Endonuclease I is an enzyme that cuts nucleic acid chains, and here it is the target for a helical minibinder of 69 residues. The site spans parts of helices, strands and loops, mixing many acidic and polar side chains with some hydrophobic ones. All structures and outcomes that follow are predictions from a model, and none has been checked by experiment.

Target sequence: MKVRYRSKFEENIVNEIKKKKIKYKYEEYEIDYTQPAIDRTYLPDLYFPKTNIFVELKGRLTIEDRKKHLWIQDQTDFDIRFCFMNANNKIRKGSKTKYSDWCEANNFIWCDKNIPLDWMKQ

Starting binder: ESPEELVLRKYKSLKKALEASKSMSKESKKNNLRALSLAYKRFLKKGKKAFAFFMSVYKQVAGAYEAAQ

The predicted pose of the binder on its target:
Amino acid sequence: MKVRYRSKFEENIVNEIKKKKIKYKYEEYEIDYTQPAIDRTYLPDLYFPKTNIFVELKGRLTIEDRKKHLWIQDQTDFDIRFCFMNANNKIRKGSKTKYSDWCEANNFIWCDKNIPLDWMKQ
Amino acid sequence: ESPEELVLRKYKSLKKALEASKSMSKESKKNNLRALSLAYKRFLKKGKKAFAFFMSVYKQVAGAYEAAQ
Repeated sequence: MKVRYRSKFEENIVNEIKKKKIKYKYEEYEIDYTQPAIDRTYLPDLYFPKTNIFVELKGRLTIEDRKKHLWIQDQTDFDIRFCFMNANNKIRKGSKTKYSDWCEANNFIWCDKNIPLDWMKQ
Repeated sequence: ESPEELVLRKYKSLKKALEASKSMSKESKKNNLRALSLAYKRFLKKGKKAFAFFMSVYKQVAGAYEAAQ
């Protein structure tokens, strides 16, 4: 079996080990470890005290935004809604999925361009 | 009454009221029916974890309905 070393330095070291007939393993012994979770905070763009509704204002809804908001939805039950500059924008180039479609599929409440008065006061 | 029974009852009752309303604008009715439906769907998926979210949406939508009457 041919082994491809990551560098000439590694190759030279392993060749010296082979010359000395020392038993070794190269990239064949995996050691598991767990990286600690990272705590984050989220600051919504707007909060309306009269209704207790939070609103996120979005010009773009990136993959990072979508991942973050799915985690927040999974872990909290705050009333966080989206207001899009254009809810008909696609989630990525070549996709048929609009921002509004993504919200519907994931049960997010959203509006296009203007925040409804009903969200701001009772 | 369980949280599931309460949520279903509130959802069905308010949905019927919104659908029957002649005083709400078409746009307001559409938007509020959508919001209520999405909140109910989230509750169905997450259960008790989404109870406060559902109740927040319910309160806002019910307020919009009452203001239009």

The binder meets the target with its second and third helices. On helix 2, A35 and L38 rest against target I109, while R42 and K46 hydrogen-bond to the target backbone. On helix 3, F53 and V57 also touch I109, S56 bonds to target D79, and Q60 bonds to target R81. Each step mutates the parent sequence, meaning the best design so far, and is compared with it.

Step 1, K46→S + V57→Q, scores far below the parent sequence, and the model cannot place the variant reliably. Serine is probably too short to reach the backbone of target Q73 and T76 as lysine does, and glutamine puts a polar amide where valine meets I109. Either mutation could be responsible.

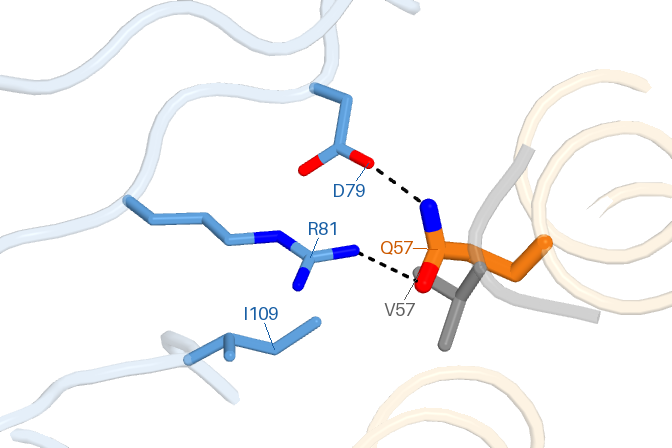
V57→Q near target D79, R81 and I109, with the old side chain gray, the new one orange and target residues blue. In every panel, a dashed line is a polar contact in that particular model; only those that persist from model to model count as bonds in the text.

In step 2, Q60→N also scores far below the parent, with no dependable binding geometry. Glutamine lies against target I53 and D118 and bonds to R81. Asparagine keeps the amide but is one carbon shorter, a loss of reach that may matter in this particular parent.

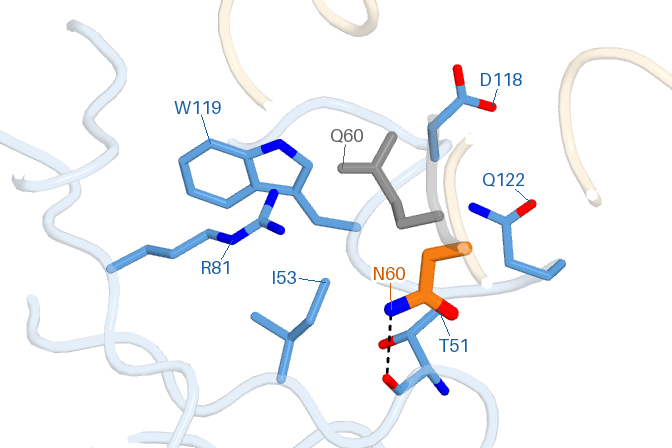
Q60→N with target T51, I53, R81 and D118.

Step 3 makes A35→I and scores well below the parent. Alanine's methyl group already touches target I109, and the variant has no trustworthy pose. A branched side chain probably needs more room than the helix leaves there.

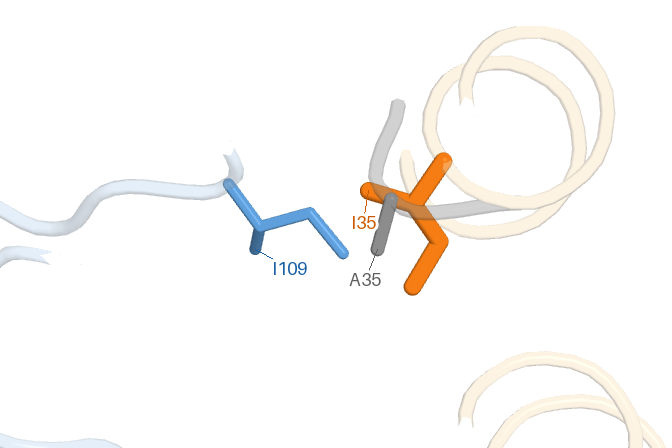
A35→I beside target I109.

With K41→G, step 4 scores above the parent. The lysine on helix 2 only grazes target N107, whereas glycine bonds to it through the backbone. Elsewhere, binder S28 and N32 gain hydrogen bonds to target D118 and Q60 bonds to its backbone, while F53 loses its contacts with D77 and I109. Glycine usually destabilizes a helix, but removing the side chain seems to let the binder settle differently. G41 is carried forward.

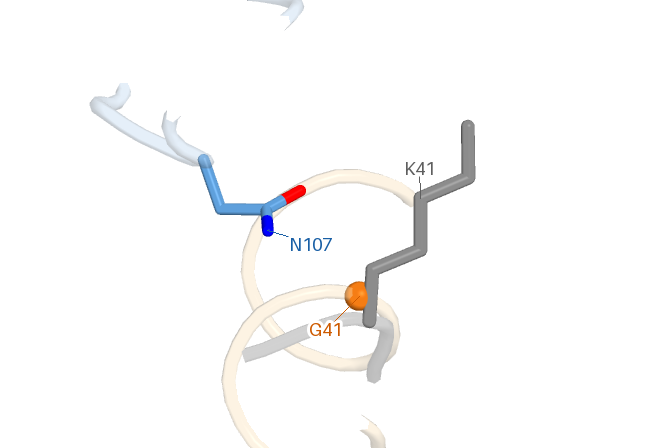
K41→G beside target N107.

Step 5, A52→S + Q60→H, scores far below the new parent. Position 52 only brushes target D77 with either residue. Histidine bonds to the backbone of target T51 but gives up glutamine's bonds to R81 and D118, and binder A64 loses touch with D118. The rigid ring may fit poorly, although serine's weaker helix preference could also contribute.

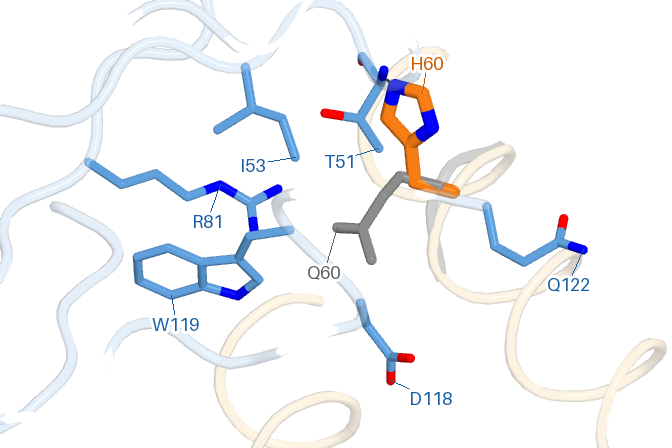
Q60→H among target T51, I53, R81 and D118.

S56→R, in step 6, scores about level with the parent, which is retained. The serine on helix 3 now hardly reaches target D79. Arginine forms a salt bridge with D77 and bonds to its backbone. The charges are complementary, but the cost of ordering and desolvating a long side chain may offset the gain.

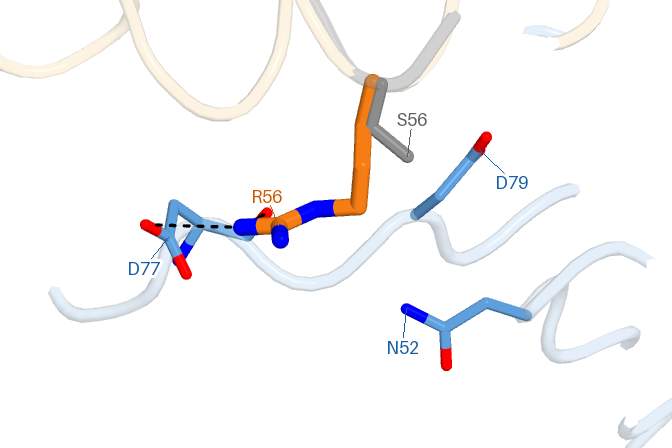
S56→R near target N52, D77 and D79.

Step 7 combines R34→F + L38→N and scores far below the parent, leaving the pose uncertain. Binder R34 lies against target W110, and L38 covers E104, N107 and I109. Phenylalanine could in principle stack on tryptophan, but asparagine is a small, polar substitute for a leucine central to the interface. Their effects cannot be separated.

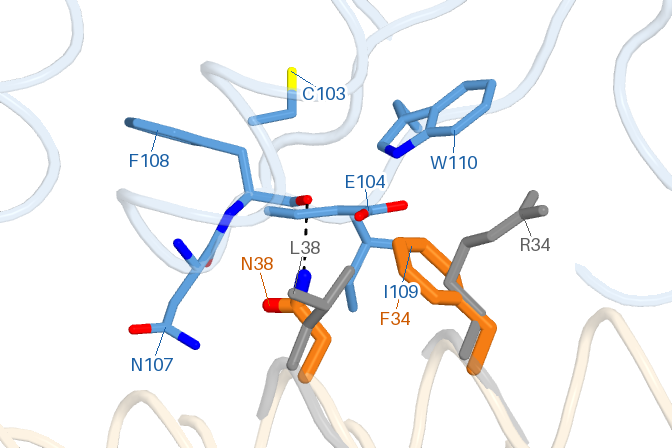
R34→F + L38→N with target E104, N107, I109 and W110.

In step 8, L38→R + R42→A scores well below the parent. R38 keeps leucine's partners and adds target F108, a salt bridge to E104 and hydrogen bonds. A42, however, scarcely touches N107, losing arginine's bond to that backbone and its contact with Q73. That loss, or the partial burial of a charge at 38, may outweigh the additions.

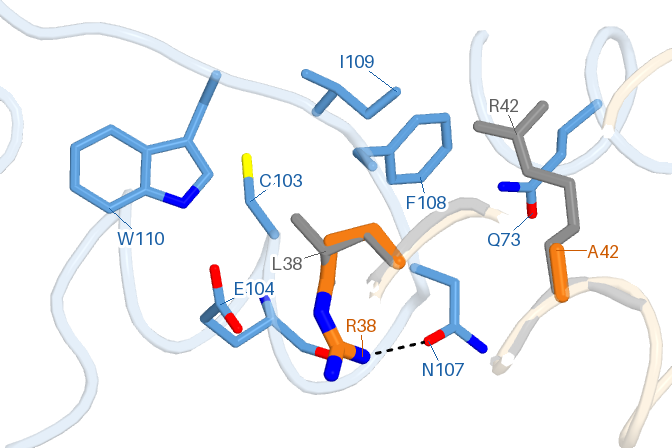
L38→R + R42→A with target Q73, E104, N107, F108 and I109.

Step 9, A35→L + K49→A, scores far below the parent and yields no reliable complex. Binder K49 makes only a glancing contact with target D77, though its charge may suit that acidic loop. Leucine enlarges the side chain facing I109, so crowding, as suspected for isoleucine in step 3, is a plausible cause.

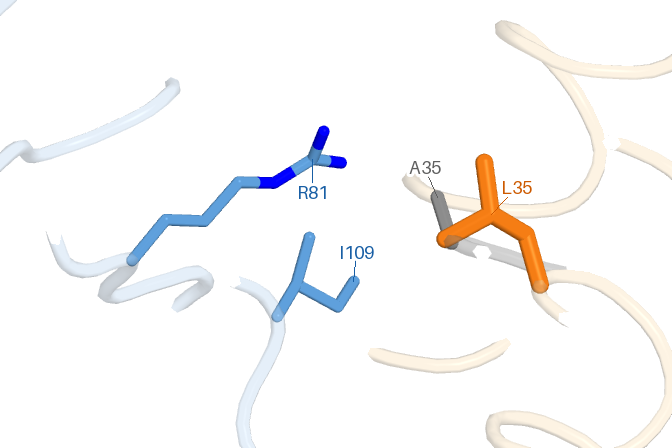
A35→L near target R81 and I109.

Step 10 repeats Q60→N, now alongside G41, and scores roughly the same as the parent. Asparagine trades the contacts with target I53, R81 and D118 for a bond to the T51 backbone, and binder K46 gains a bond to the T76 backbone. The mutation is not kept, but the contrast with step 2 shows that its cost depends on the surrounding sequence.

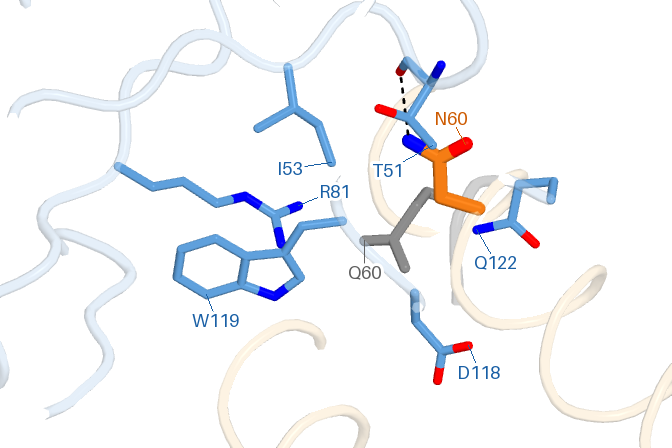
Q60→N with target T51, I53, R81 and D118.

Step 11, N31→D + Q60→N, scores above the parent. N60 and K46 make the same backbone bonds as in step 10, and F53 again touches target D77. On helix 2, D31 packs against target P116, which asparagine only skims. Since Q60→N alone changes little, the gain points to D31, at least in this pairing, though a proline contact does not explain why a charge should help. Both mutations are kept.

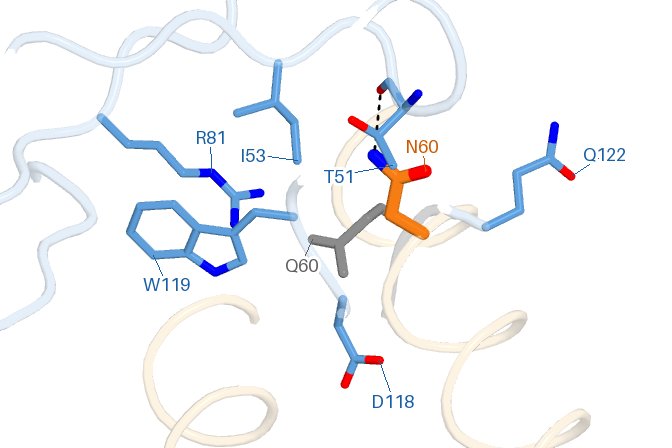
Q60→N, one mutation of the pair, among target T51, I53, R81 and D118.

In step 12, F53→V + S56→R scores far below the parent, with no credible pose. Binder F53 lies across target D77 and D79, while S56 barely meets T51. Arginine at 56 is tolerated in step 6, so suspicion falls on valine, which covers less surface than the ring and favors helices less.

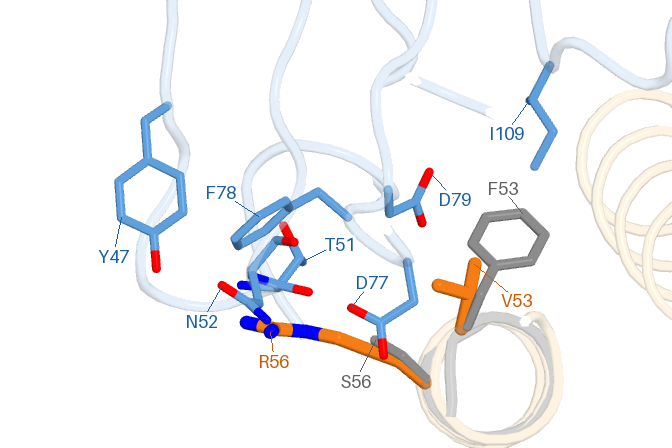
F53→V + S56→R laid onto the parent's pose, near target T51, D77, F78 and D79.

R34→M + K46→Y, in step 13, scores well below the parent and cannot be placed with confidence. Binder R34 by now bonds to the backbone of target W110, and K46 to that of Q73 and T76. Backbone carbonyls welcome such flexible, positively charged donors. Methionine offers no side-chain donor and tyrosine only a rigidly held hydroxyl, so either could hurt.

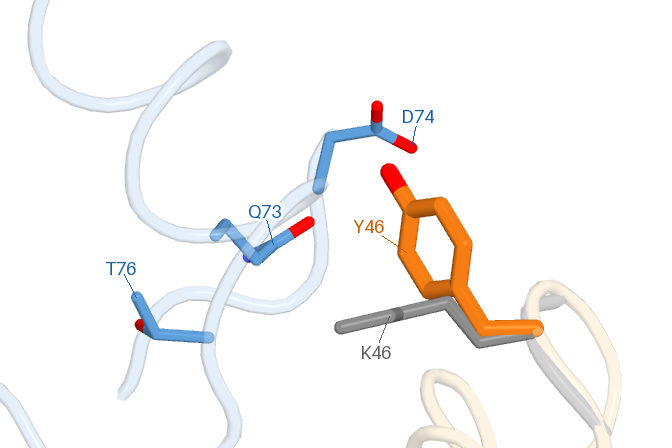
K46→Y laid onto the parent's pose, near target Q73, D74 and T76.

Step 14 introduces S28→N + R42→F and scores far below the parent, again without a dependable pose. Asparagine may not reproduce serine's short bond to target D118, and phenylalanine cannot make arginine's bond to the N107 backbone. Together with step 8, this suggests that R42 matters, although it is never changed alone.

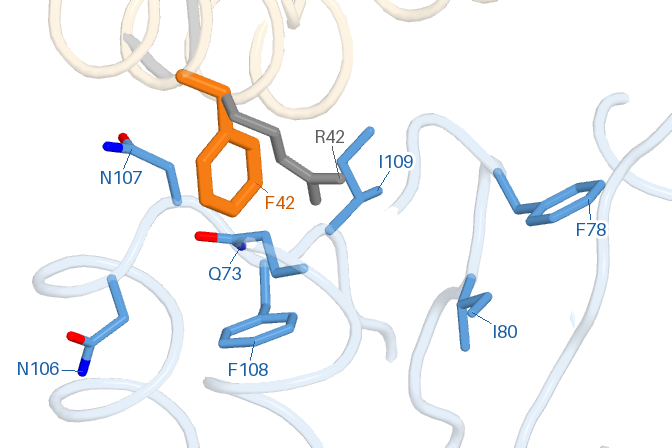
R42→F laid onto the parent's pose, near target Q73, F78, N107 and F108.

Step 15, S37→R + S56→R, scores above the parent. Binder S37 has no lasting contact, but R37 reaches target E104 in a salt bridge. R56 replaces a faint touch on T51 with a salt bridge and backbone bond to D77, and binder K49 engages D74 in the same two ways. Positive charges thus meet acids from both helices. R56 alone gives no gain in an earlier parent, so the benefit may come from R37 or from the combination. Both are carried forward.

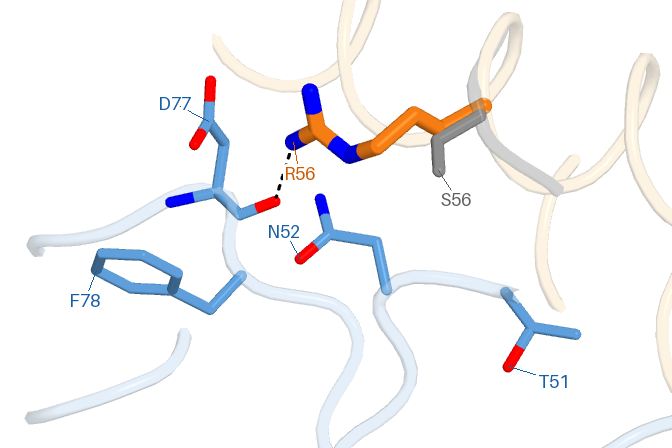
S56→R near target T51, N52, D77 and F78.

With G63→Q, step 16 scores on a par with the parent and is not adopted. Glutamine bonds to target Q122, which glycine hardly touches, but binder K49 loses its hold on D74. The gain and the loss may simply cancel.

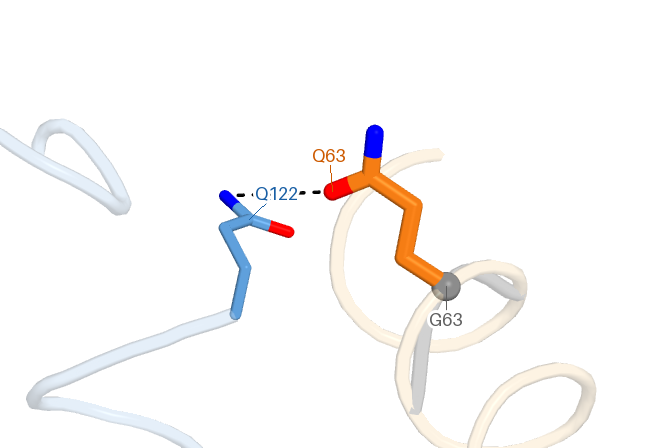
G63→Q beside target Q122.

Step 17, V57→R + A64→R, scores far below the parent, and no reliable pose emerges. Binder V57 rests on target I109 and A64 on D118. Although arginine could pair with D118, both mutations force long, charged side chains into contacts made by small nonpolar ones. As in step 1, losing valine may be costly.

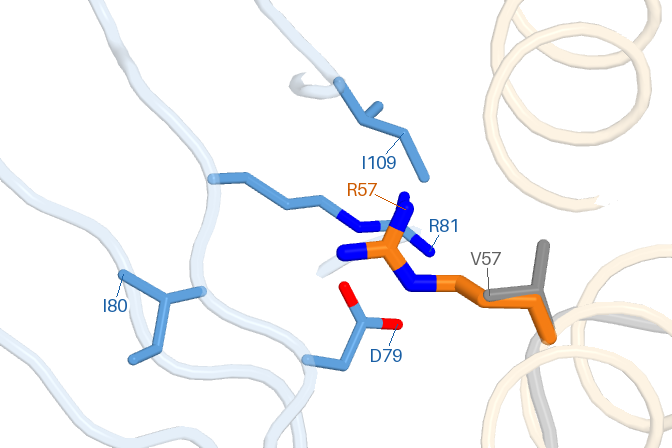
V57→R laid onto the parent's pose, near target D79, R81 and I109.

In step 18, N60→D scores well below the parent. Aspartate has asparagine's shape but lacks its amide donor. The bond to the target T51 backbone disappears, a negative charge sits close to target D79, and binder K49 lets go of D74. Repulsion and the missing donor are the likely causes.

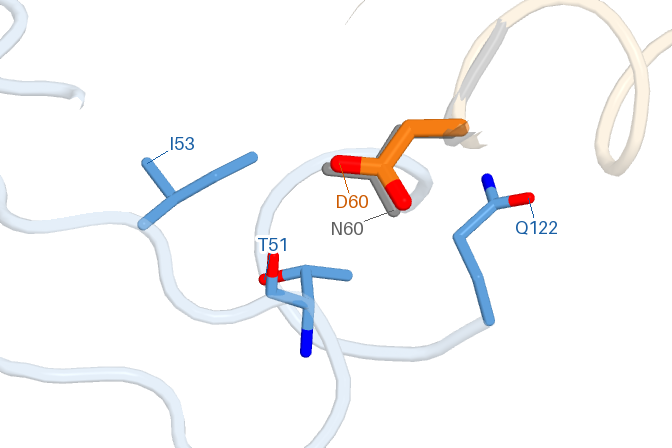
N60→D near target T51, I53 and Q122.

The best design is the one from step 15, carrying N31→D + S37→R + K41→G + S56→R + Q60→N. It scores far above the starting binder, and its interface is predicted with confidence.

Final binder: ESPEELVLRKYKSLKKALEASKSMSKESKKDNLRALRLAYGRFLKKGKKAFAFFMRVYKNVAGAYEAAQ

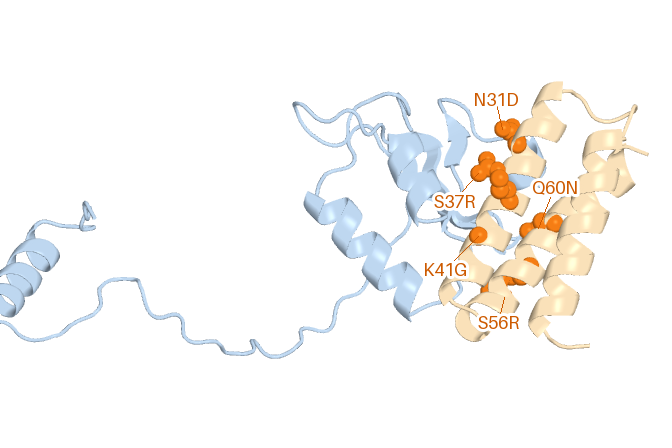
The final complex, with the target pale blue, the binder pale orange and the side chains that differ from the start as orange spheres.

Against this target, the predictions favor a compact nonpolar center on I109, made by a small binder A35 with L38 and V57, and an aromatic F53 against target D79. Around it they favor hydrogen-bond donors for the target backbone: R34 to W110, R42 to N107, K46 to Q73 and a neutral amide at 60 to T51. Glycine suits position 41 beside target N107, and aspartate suits 31 beside P116. At the edges, positive R37, K49 and R56 meet target E104, D74 and D77, while polar S28 and N32 and a small A64 meet D118.

The predictions disfavor bulk at 35 and a negative charge at 60. On the weaker evidence of paired mutations, they also disfavor polar replacements at 38 and 57, a smaller side chain at 53, and loss of the basic residues at 34, 42 and 46. An added hydrogen bond or salt bridge does not by itself ensure better predicted binding, so each must be weighed against what the rest of the interface gives up.